# Shaping a minibinder against a DUF1569 protein

The surface this minibinder covers combines a helical stretch rich in leucine and lysine, a loop carrying phenylalanine and prolines, and a neighbouring patch of histidines. It belongs to a DUF1569 domain-containing protein from Planctomycetales. The 63-residue binder meets it with two helices and a C-terminal tail.

Target sequence: MNVNTKKVSGRRELRFDSFDDLLAEAERLCAGEVKMLGNWTLAQMLEHIASGLNSTIDGSSFKAPLILRLVLAPLMKKKFLNKGLAPGFPIPKDAEAQFLPKDDAEIDAGLKALRAAIERLISTDELANHPLFGKLTRDESDNFQLRHAEMHLSFAIPVD

Starting binder sequence: DSDDEERRYVREALRNGAKYLEALARRAARGADGLTEEEEEEEEELEDNLMRPLQYFLPFPQQ

Backbone model:
């Protein structure tokens, strides 16, 4: 499937206040039938979201250029936290091993990975630097991950 | 390739960032109450235009 995710219509509007909200929605989607509007399966999406969560502890395999990190990123951090993320950006080549989900991802494994990543994050005090924004507070880092998950799960439409 | 795509996003971010910095300087010189409605709308558009290329460097949306 080769969908242009920048132009997809019909995405849901989601807003998670906590990782409990995220996990509840993921479990709900896994329990029923879902129409996926983009190129990824629900399993791939869950695996990818989990990799994002784990990267807040393990660090990212790439880093934005210095000029962006020092000048432009600080100006825009609050805007990203408030407005959320747009879809359709490629994963940088240097980040594919860490963030690109497997072709044969399974739903049960993806949900387990997501649950494990959340549990790991809750039990971890010190976070790695963000590849664009550098050092984030715990709240800032958590909110970026929630906005990331909202963007992806907006493509998953429960079938009535 | 991915290097050319990254350079394109960087170039776009720098171009739109310069325009946004000019808008912030205007706001600093006048304060928020001194901006016209058109200038306020322009600032919002400039923010969105800068957000777009910067997002390439965030947690990794692909679909």
């Amino acid at each position: 499937m080769n969908v242009n995710t920048k132009k997809v219509s019909g995405r849901r509007e989601l807003r998670f206040d906590s990782f409990d909200d995220l996990l509840a929605e993921a479990e709900r989607l896994c329990a029923g039938e879902v129409k996926m509007l983009g190129n990824w399966t629900l399993a791939q999406m869950l695996e990818h979201i989990a990799s994002g969560l784990n990267s807040t502890i393990d660090g990212s395999s790439f880093k934005a250029p210095l000029i962006l990190r020092l000048v432009l990123a600080p100006l825009m951090k609050k805007k990203f936290l408030n407005k959320g993320l747009a879809p359709g950006f490629p994963i940088p080549k240097d980040a594919e091993a860490q963030f690109l989900p497997k072709d044969d991802a399974e739903i049960d494994a993806g949900l387990k990975a997501l649950r494990a990543a959340i549990e790991r994050l809750i039990s971890t005090d010190e976070l790695a630097n963000h590849p664009l924004f550098g050092k984030l507070t715990r709240d800032e880092s958590d909110n970026f991950q929630l906005r990331h998950a909202e963007m992806h799960l907006s493509f998953a439409i429960p079938v009535d | 390739d991915s290097d050319d795509e990254e350079r394109r996003y960087v170039r776009e971010a720098l171009r739109n960032g310069a325009k946004y910095l000019e808008a912030l300087a205007r706001r600093a010189a006048r304060g928020a109450d001194g901006l016209t409605e058109e200038e306020e709308e322009e600032e919002e558009e400039l923010e969105d235009n800068l957000m777009r290329p910067l997002q390439y460097f965030l947690p990794f949306p692909q679909q």

All structures and outcomes here come from computation, and none has been measured. Each trial mutates the best design so far and is compared with it. Mutations always refer to the binder.

## Trial 1

Q: R52, in binder helix 2, rests on target F89. What does R52->Y do?

A: The mutation is predicted to be neutral and is not kept. Tyrosine still meets F89 and adds a hydrogen bond to target K6, to no evident benefit.

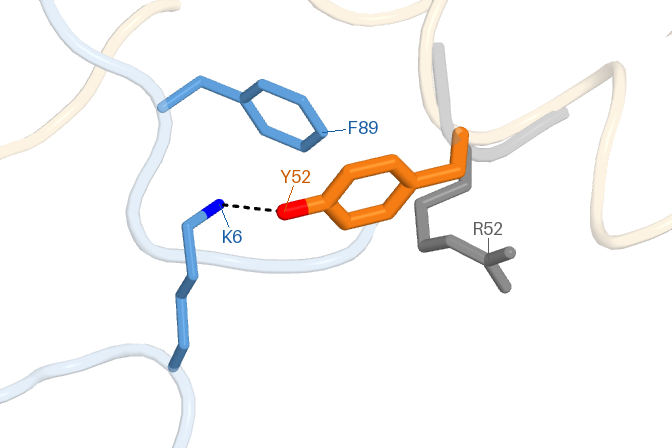
R52->Y beside target K6 and F89, with the old side chain gray, the new one orange and target residues blue. Throughout, dashed lines are the polar contacts of just the one model drawn; some don't hold up in repeat predictions, and the text doesn't count them.

## Trial 2

Q: Binder R52 touches target F89, while Y56 lies against target P90 and P92. How do R52->F and Y56->Q fare together?

A: Predicted affinity falls sharply, and the model finds no reliable placement. Since position 52 tolerates tyrosine, losing the ring at 56 is the likelier cause, though neither mutation is isolated.

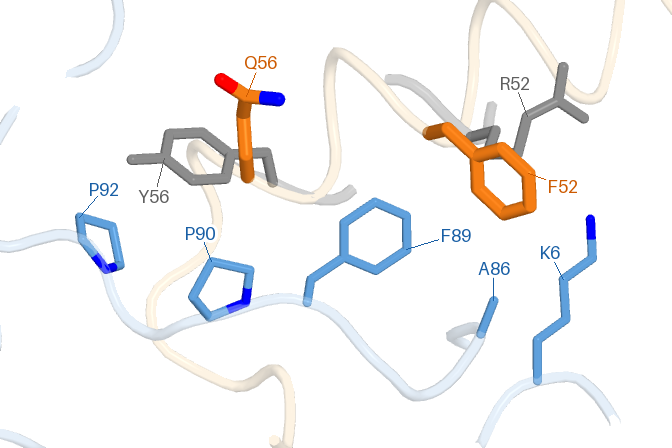
Y56->Q and R52->F with target K6, F89, P90 and P92.

## Trial 3

Q: Binder L14 contacts target I67, E47 forms a salt bridge with target K79, and L50 meets target L72 and M76. What follows from L14->G, E47->Q and L50->S?

A: The modelled interaction gets weaker. G14 has no steady contact, S50 retains only M76, and Q47 trades its salt bridge for a hydrogen bond to the target L75 backbone. Other binder acids pair with K79, so the lost hydrophobic packing may matter more.

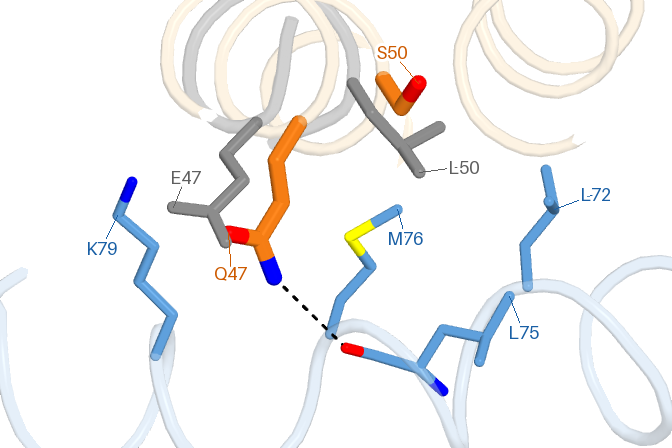
E47->Q and L50->S with target L72, L75, M76 and K79.

## Trial 4

Q: Binder D48 forms a salt bridge with target K83. What happens with D48->G?

A: Predicted affinity holds level, and the mutation is not adopted. Glycine makes no lasting contact, suggesting that this salt bridge contributes little, as is common when water competes for the charges.

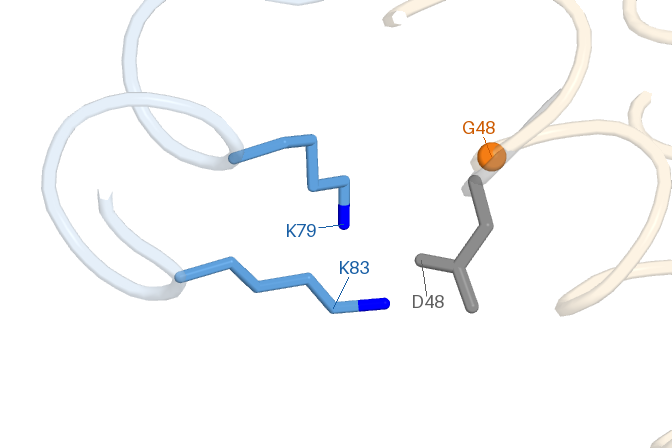
D48->G near target K79 and K83.

## Trial 5

Q: Binder Y56 sits against target P90 and P92. What is the effect of Y56->E?

A: This is a far poorer predicted binder. Glutamate only grazes the loop, and binder Y9, L24 and L58 lose contacts too. Aromatic rings stack well on proline, and a charged, flexible side chain probably cannot replace that face.

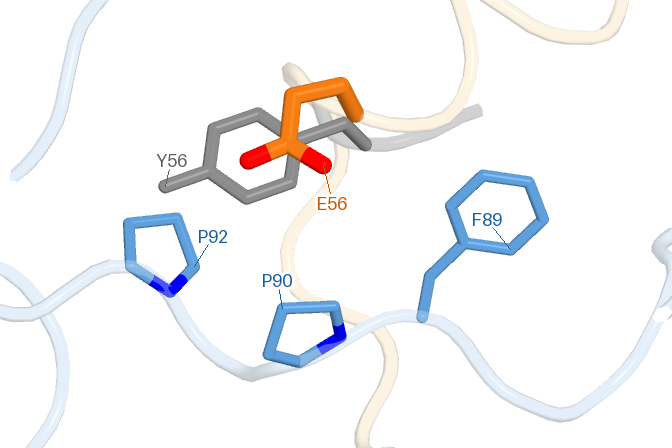
Y56->E with target F89, P90 and P92.

## Trial 6

Q: Binder E6 brushes target P65, L54 nestles among target L68, L72, M76 and F80, and F57 covers target A64, P65 and L68. What comes of E6->Q, L54->V and F57->Y?

A: The set is predicted to be strongly deleterious, leaving no dependable bound structure. Valine may underfill the hydrophobic site, or tyrosine may bury its hydroxyl unfavourably; the trial cannot separate these.

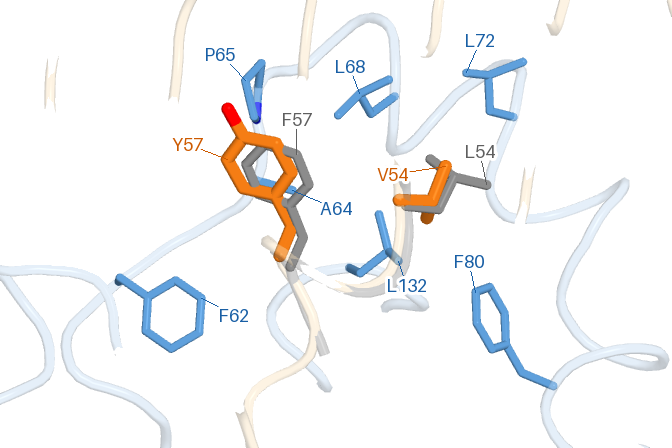
F57->Y and L54->V with target F62, P65, L68, L72 and F80.

## Trial 7

Q: Binder E5 skims target P90, L14 touches target I67, and Q62 contacts target W40 and hydrogen-bonds to the I91 backbone. How do E5->D, L14->M and Q62->R perform?

A: The modelled interaction is about as strong as before, so none is kept. D5 has no steady partner, M14 preserves the I67 contact, and R62 lies along W40 and the loop, bonding backbone to backbone with target F89. These positions seem to allow some variation.

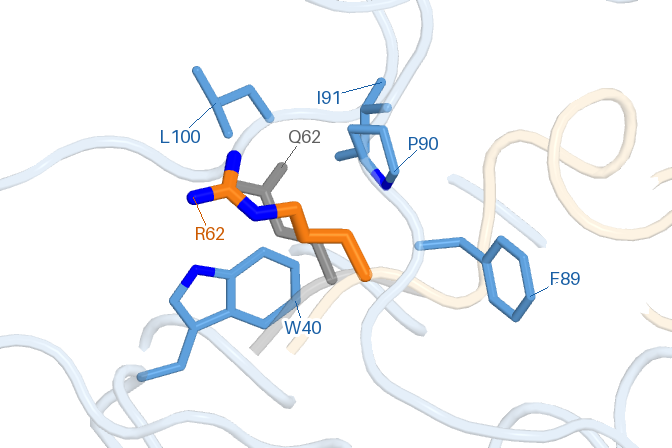
Q62->R with target W40, F89, P90 and I91.

## Trial 8

Q: Binder M51 lies on target M76, K79, F80 and K83, R52 on target F89, and L54 on the patch around target F80. What do M51->F, R52->Q and L54->Y bring?

A: Predicted affinity drops steeply, with no trustworthy binding geometry. Tyrosine could crowd the enclosed site at 54, but the other mutations may share the blame.

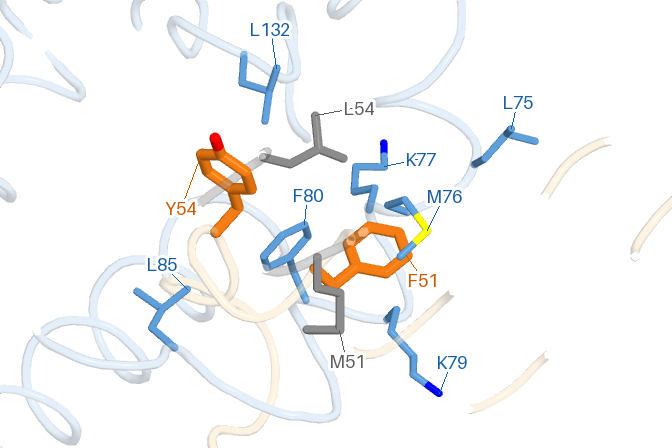
L54->Y and M51->F, laid onto the earlier design's pose, with target M76, K79, F80 and L132.

## Trial 9

Q: Binder A13 lightly touches target L68 and L72, and L50 rests on target L72 and M76. What about A13->Y with L50->E?

A: The result is a much poorer predicted binder that the model cannot place reliably. A bulky ring in a small gap and a charge against nonpolar side chains are both plausible causes.

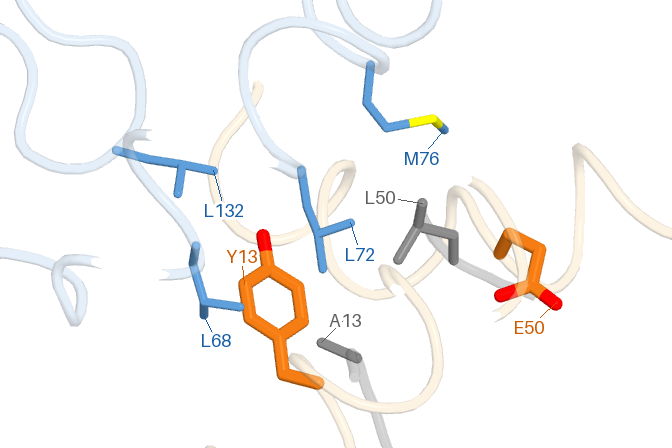
A13->Y and L50->E, laid onto the earlier design's pose, with target L68, L72 and M76.

## Trial 10

Q: P61, in the binder's tail, touches target F89 and shares a backbone hydrogen bond with it. What does P61->L change?

A: The modelled interaction gets stronger, and this becomes the best design so far. Leucine keeps F89, reaches target L85 and M151, and adds a backbone bond with target G88. Its longer side chain and its backbone NH, which proline lacks, probably both help.

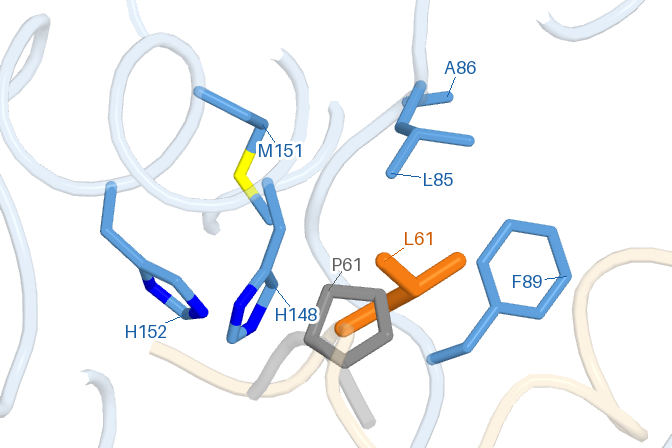
P61->L with target L85, F89, M151 and H152.

## Trial 11

Q: Binder L21 meets target L75, and M51 spans target M76, K79, F80 and K83. How does the design respond to L21->I and M51->Y?

A: The pair is predicted to be beneficial and is carried forward. I21 stays on L75, while Y51 lies on K79, F80 and K83 and hydrogen-bonds to the target G84 backbone. That new bond is an appealing explanation, although tyrosine is not tested alone.

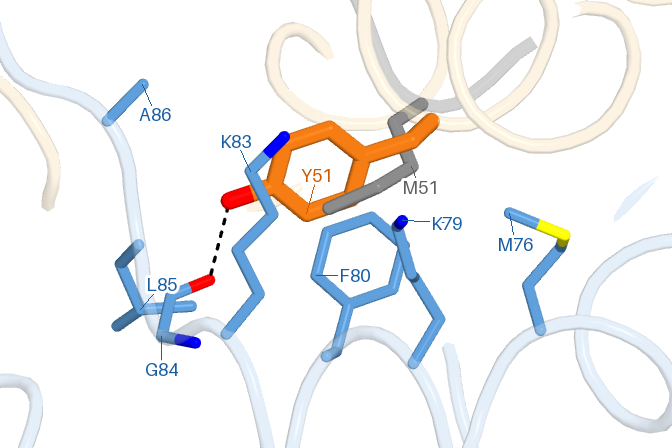
M51->Y with target K79, F80, K83 and G84.

## Trial 12

Q: Binder V10 grazes target P65, P59 contacts target F62, P92, F99 and P131, and Q62 lies along target W40, P90 and I91. What results from V10->F, P59->G and Q62->G?

A: Predicted affinity rises, and all three join the best design so far. F10 covers target P65, I67 and L68. G59 makes only faint contact, and G62 keeps just a backbone bond with target F89. The new aromatic packing may outweigh those losses, or the glycines may let the tail settle.

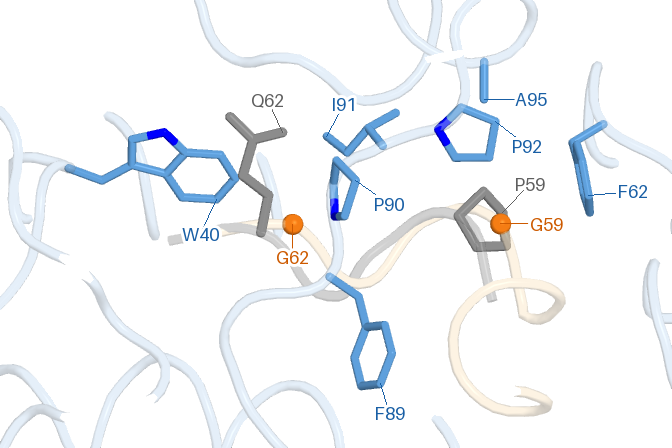
Q62->G and P59->G with target W40, F62, F89, I91 and P92.

## Trial 13

Q: Binder F10 covers target P65, I67 and L68, Y51 bonds to the target K83 and G84 backbone, and G62 to that of target F89. Where do F10->A, Y51->M and G62->Q lead?

A: The modelled interaction weakens. A10 loses steady contact and M51 packs without the hydrogen bonds, while Q62 regains target W40 and I91. This supports a role for the aromatic residues without showing which matters more.

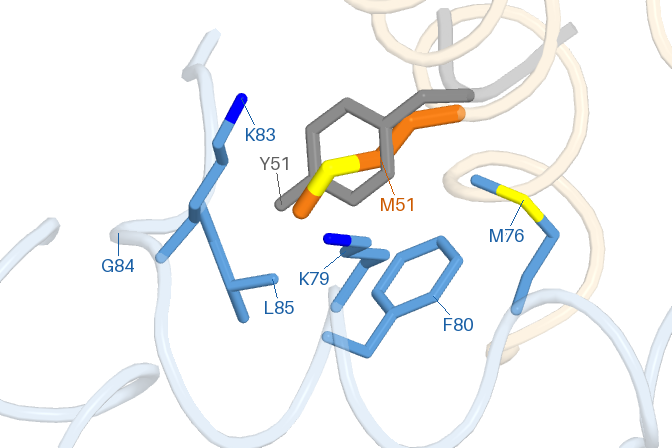
Y51->M with target M76, K79, F80, K83 and G84.

## Trial 14

Q: Binder Y9 leans on target F89, and L54 sits among target L68, M76, F80 and L132. What is the outcome of Y9->Q and L54->W?

A: They are predicted to be severely deleterious, and no credible complex emerges. With valine and tyrosine at 54 also appearing in much poorer predicted binders, the site may need leucine's shape. Losing the Y9 ring could also contribute.

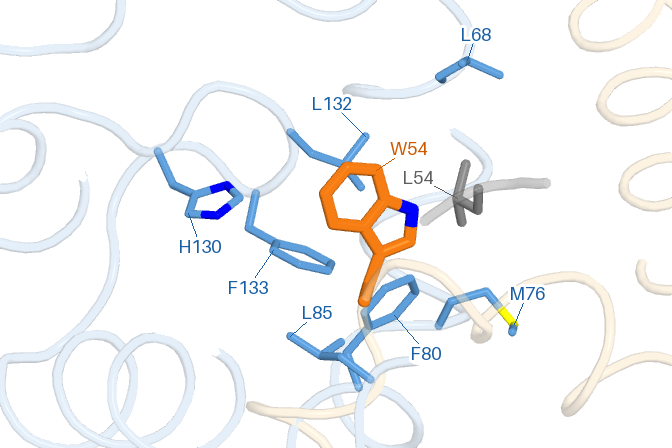
L54->W, laid onto the earlier design's pose, with target L68, M76, F80 and L132.

## Trial 15

Q: Binder L50 contacts target L72 and M76, L58 contacts target F80 and L85, and G59 hovers near target F62 and P92. What do L50->D, L58->R and G59->D do?

A: Predicted affinity plunges, and the binder's position becomes uncertain. Each mutation brings a charge to largely nonpolar surroundings, where shedding water is probably costly.

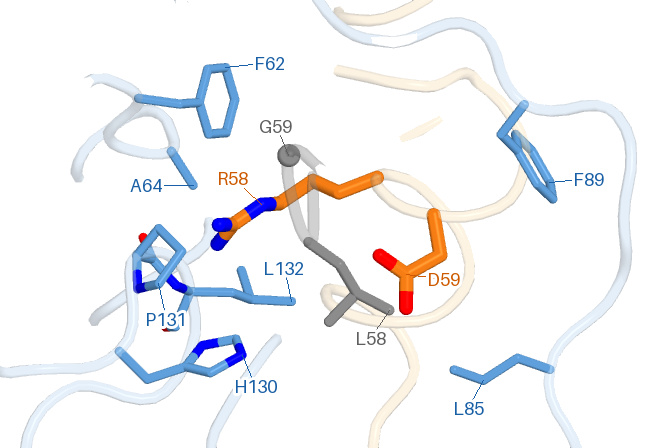
L58->R and G59->D, laid onto the earlier design's pose, with target F62, L85, F89 and L132.

## Trial 16

Q: Binder E47 pairs with target K79, and F57 covers target F62, A64, P65 and L68. How do E47->D and F57->M compare?

A: They give a poorer predicted binder. D47 preserves the salt bridge, whereas M57 gives up F62 and P65 while reaching target L132. Loss of the broad ring is therefore the likelier cause.

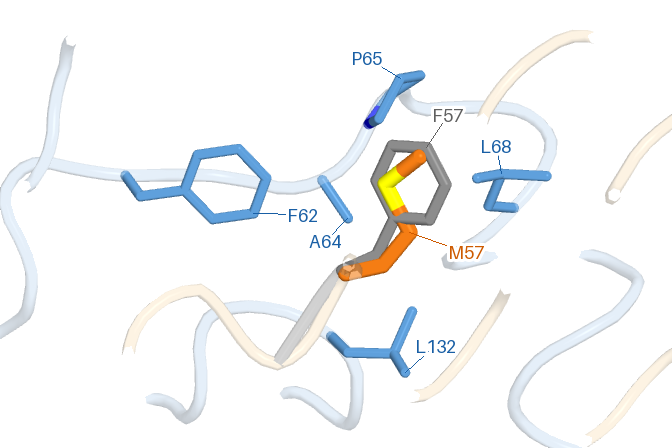
F57->M with target F62, A64, P65, L68 and L132.

## What this target wants

The best design overall comes from trial 12 and carries V10->F, L21->I, M51->Y, P59->G, P61->L and Q62->G. It is a far better predicted binder than the start, with a confidently modelled interface.

Final binder sequence: DSDDEERRYFREALRNGAKYIEALARRAARGADGLTEEEEEEEEELEDNLYRPLQYFLGFLGQ

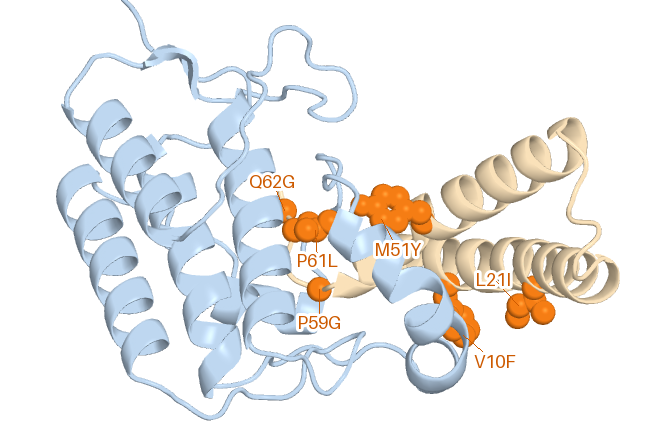
The final complex, with the target pale blue, the binder pale orange and side chains that differ from the start as orange spheres.

The predictions favor a hydrophobic centre, with binder L50, L54 and L58 against the target surface around M76 and F80. Aromatic rings suit its borders: binder F10 and F57 by target P65 and L68, Y51 reaching the target K83 and G84 backbone, and Y56 on target P90 and P92. In the tail they favor leucine at 61, and backbone hydrogen bonds tie this segment to target F89 and the histidines.

The clearest single-mutation evidence concerns positions 56 and 61; most other preferences are inferred from combinations. Binder positions 48 and 52 appear more forgiving. The predictions argue against replacing the ring at 56 or 57, resizing L54, or putting charges into the hydrophobic centre.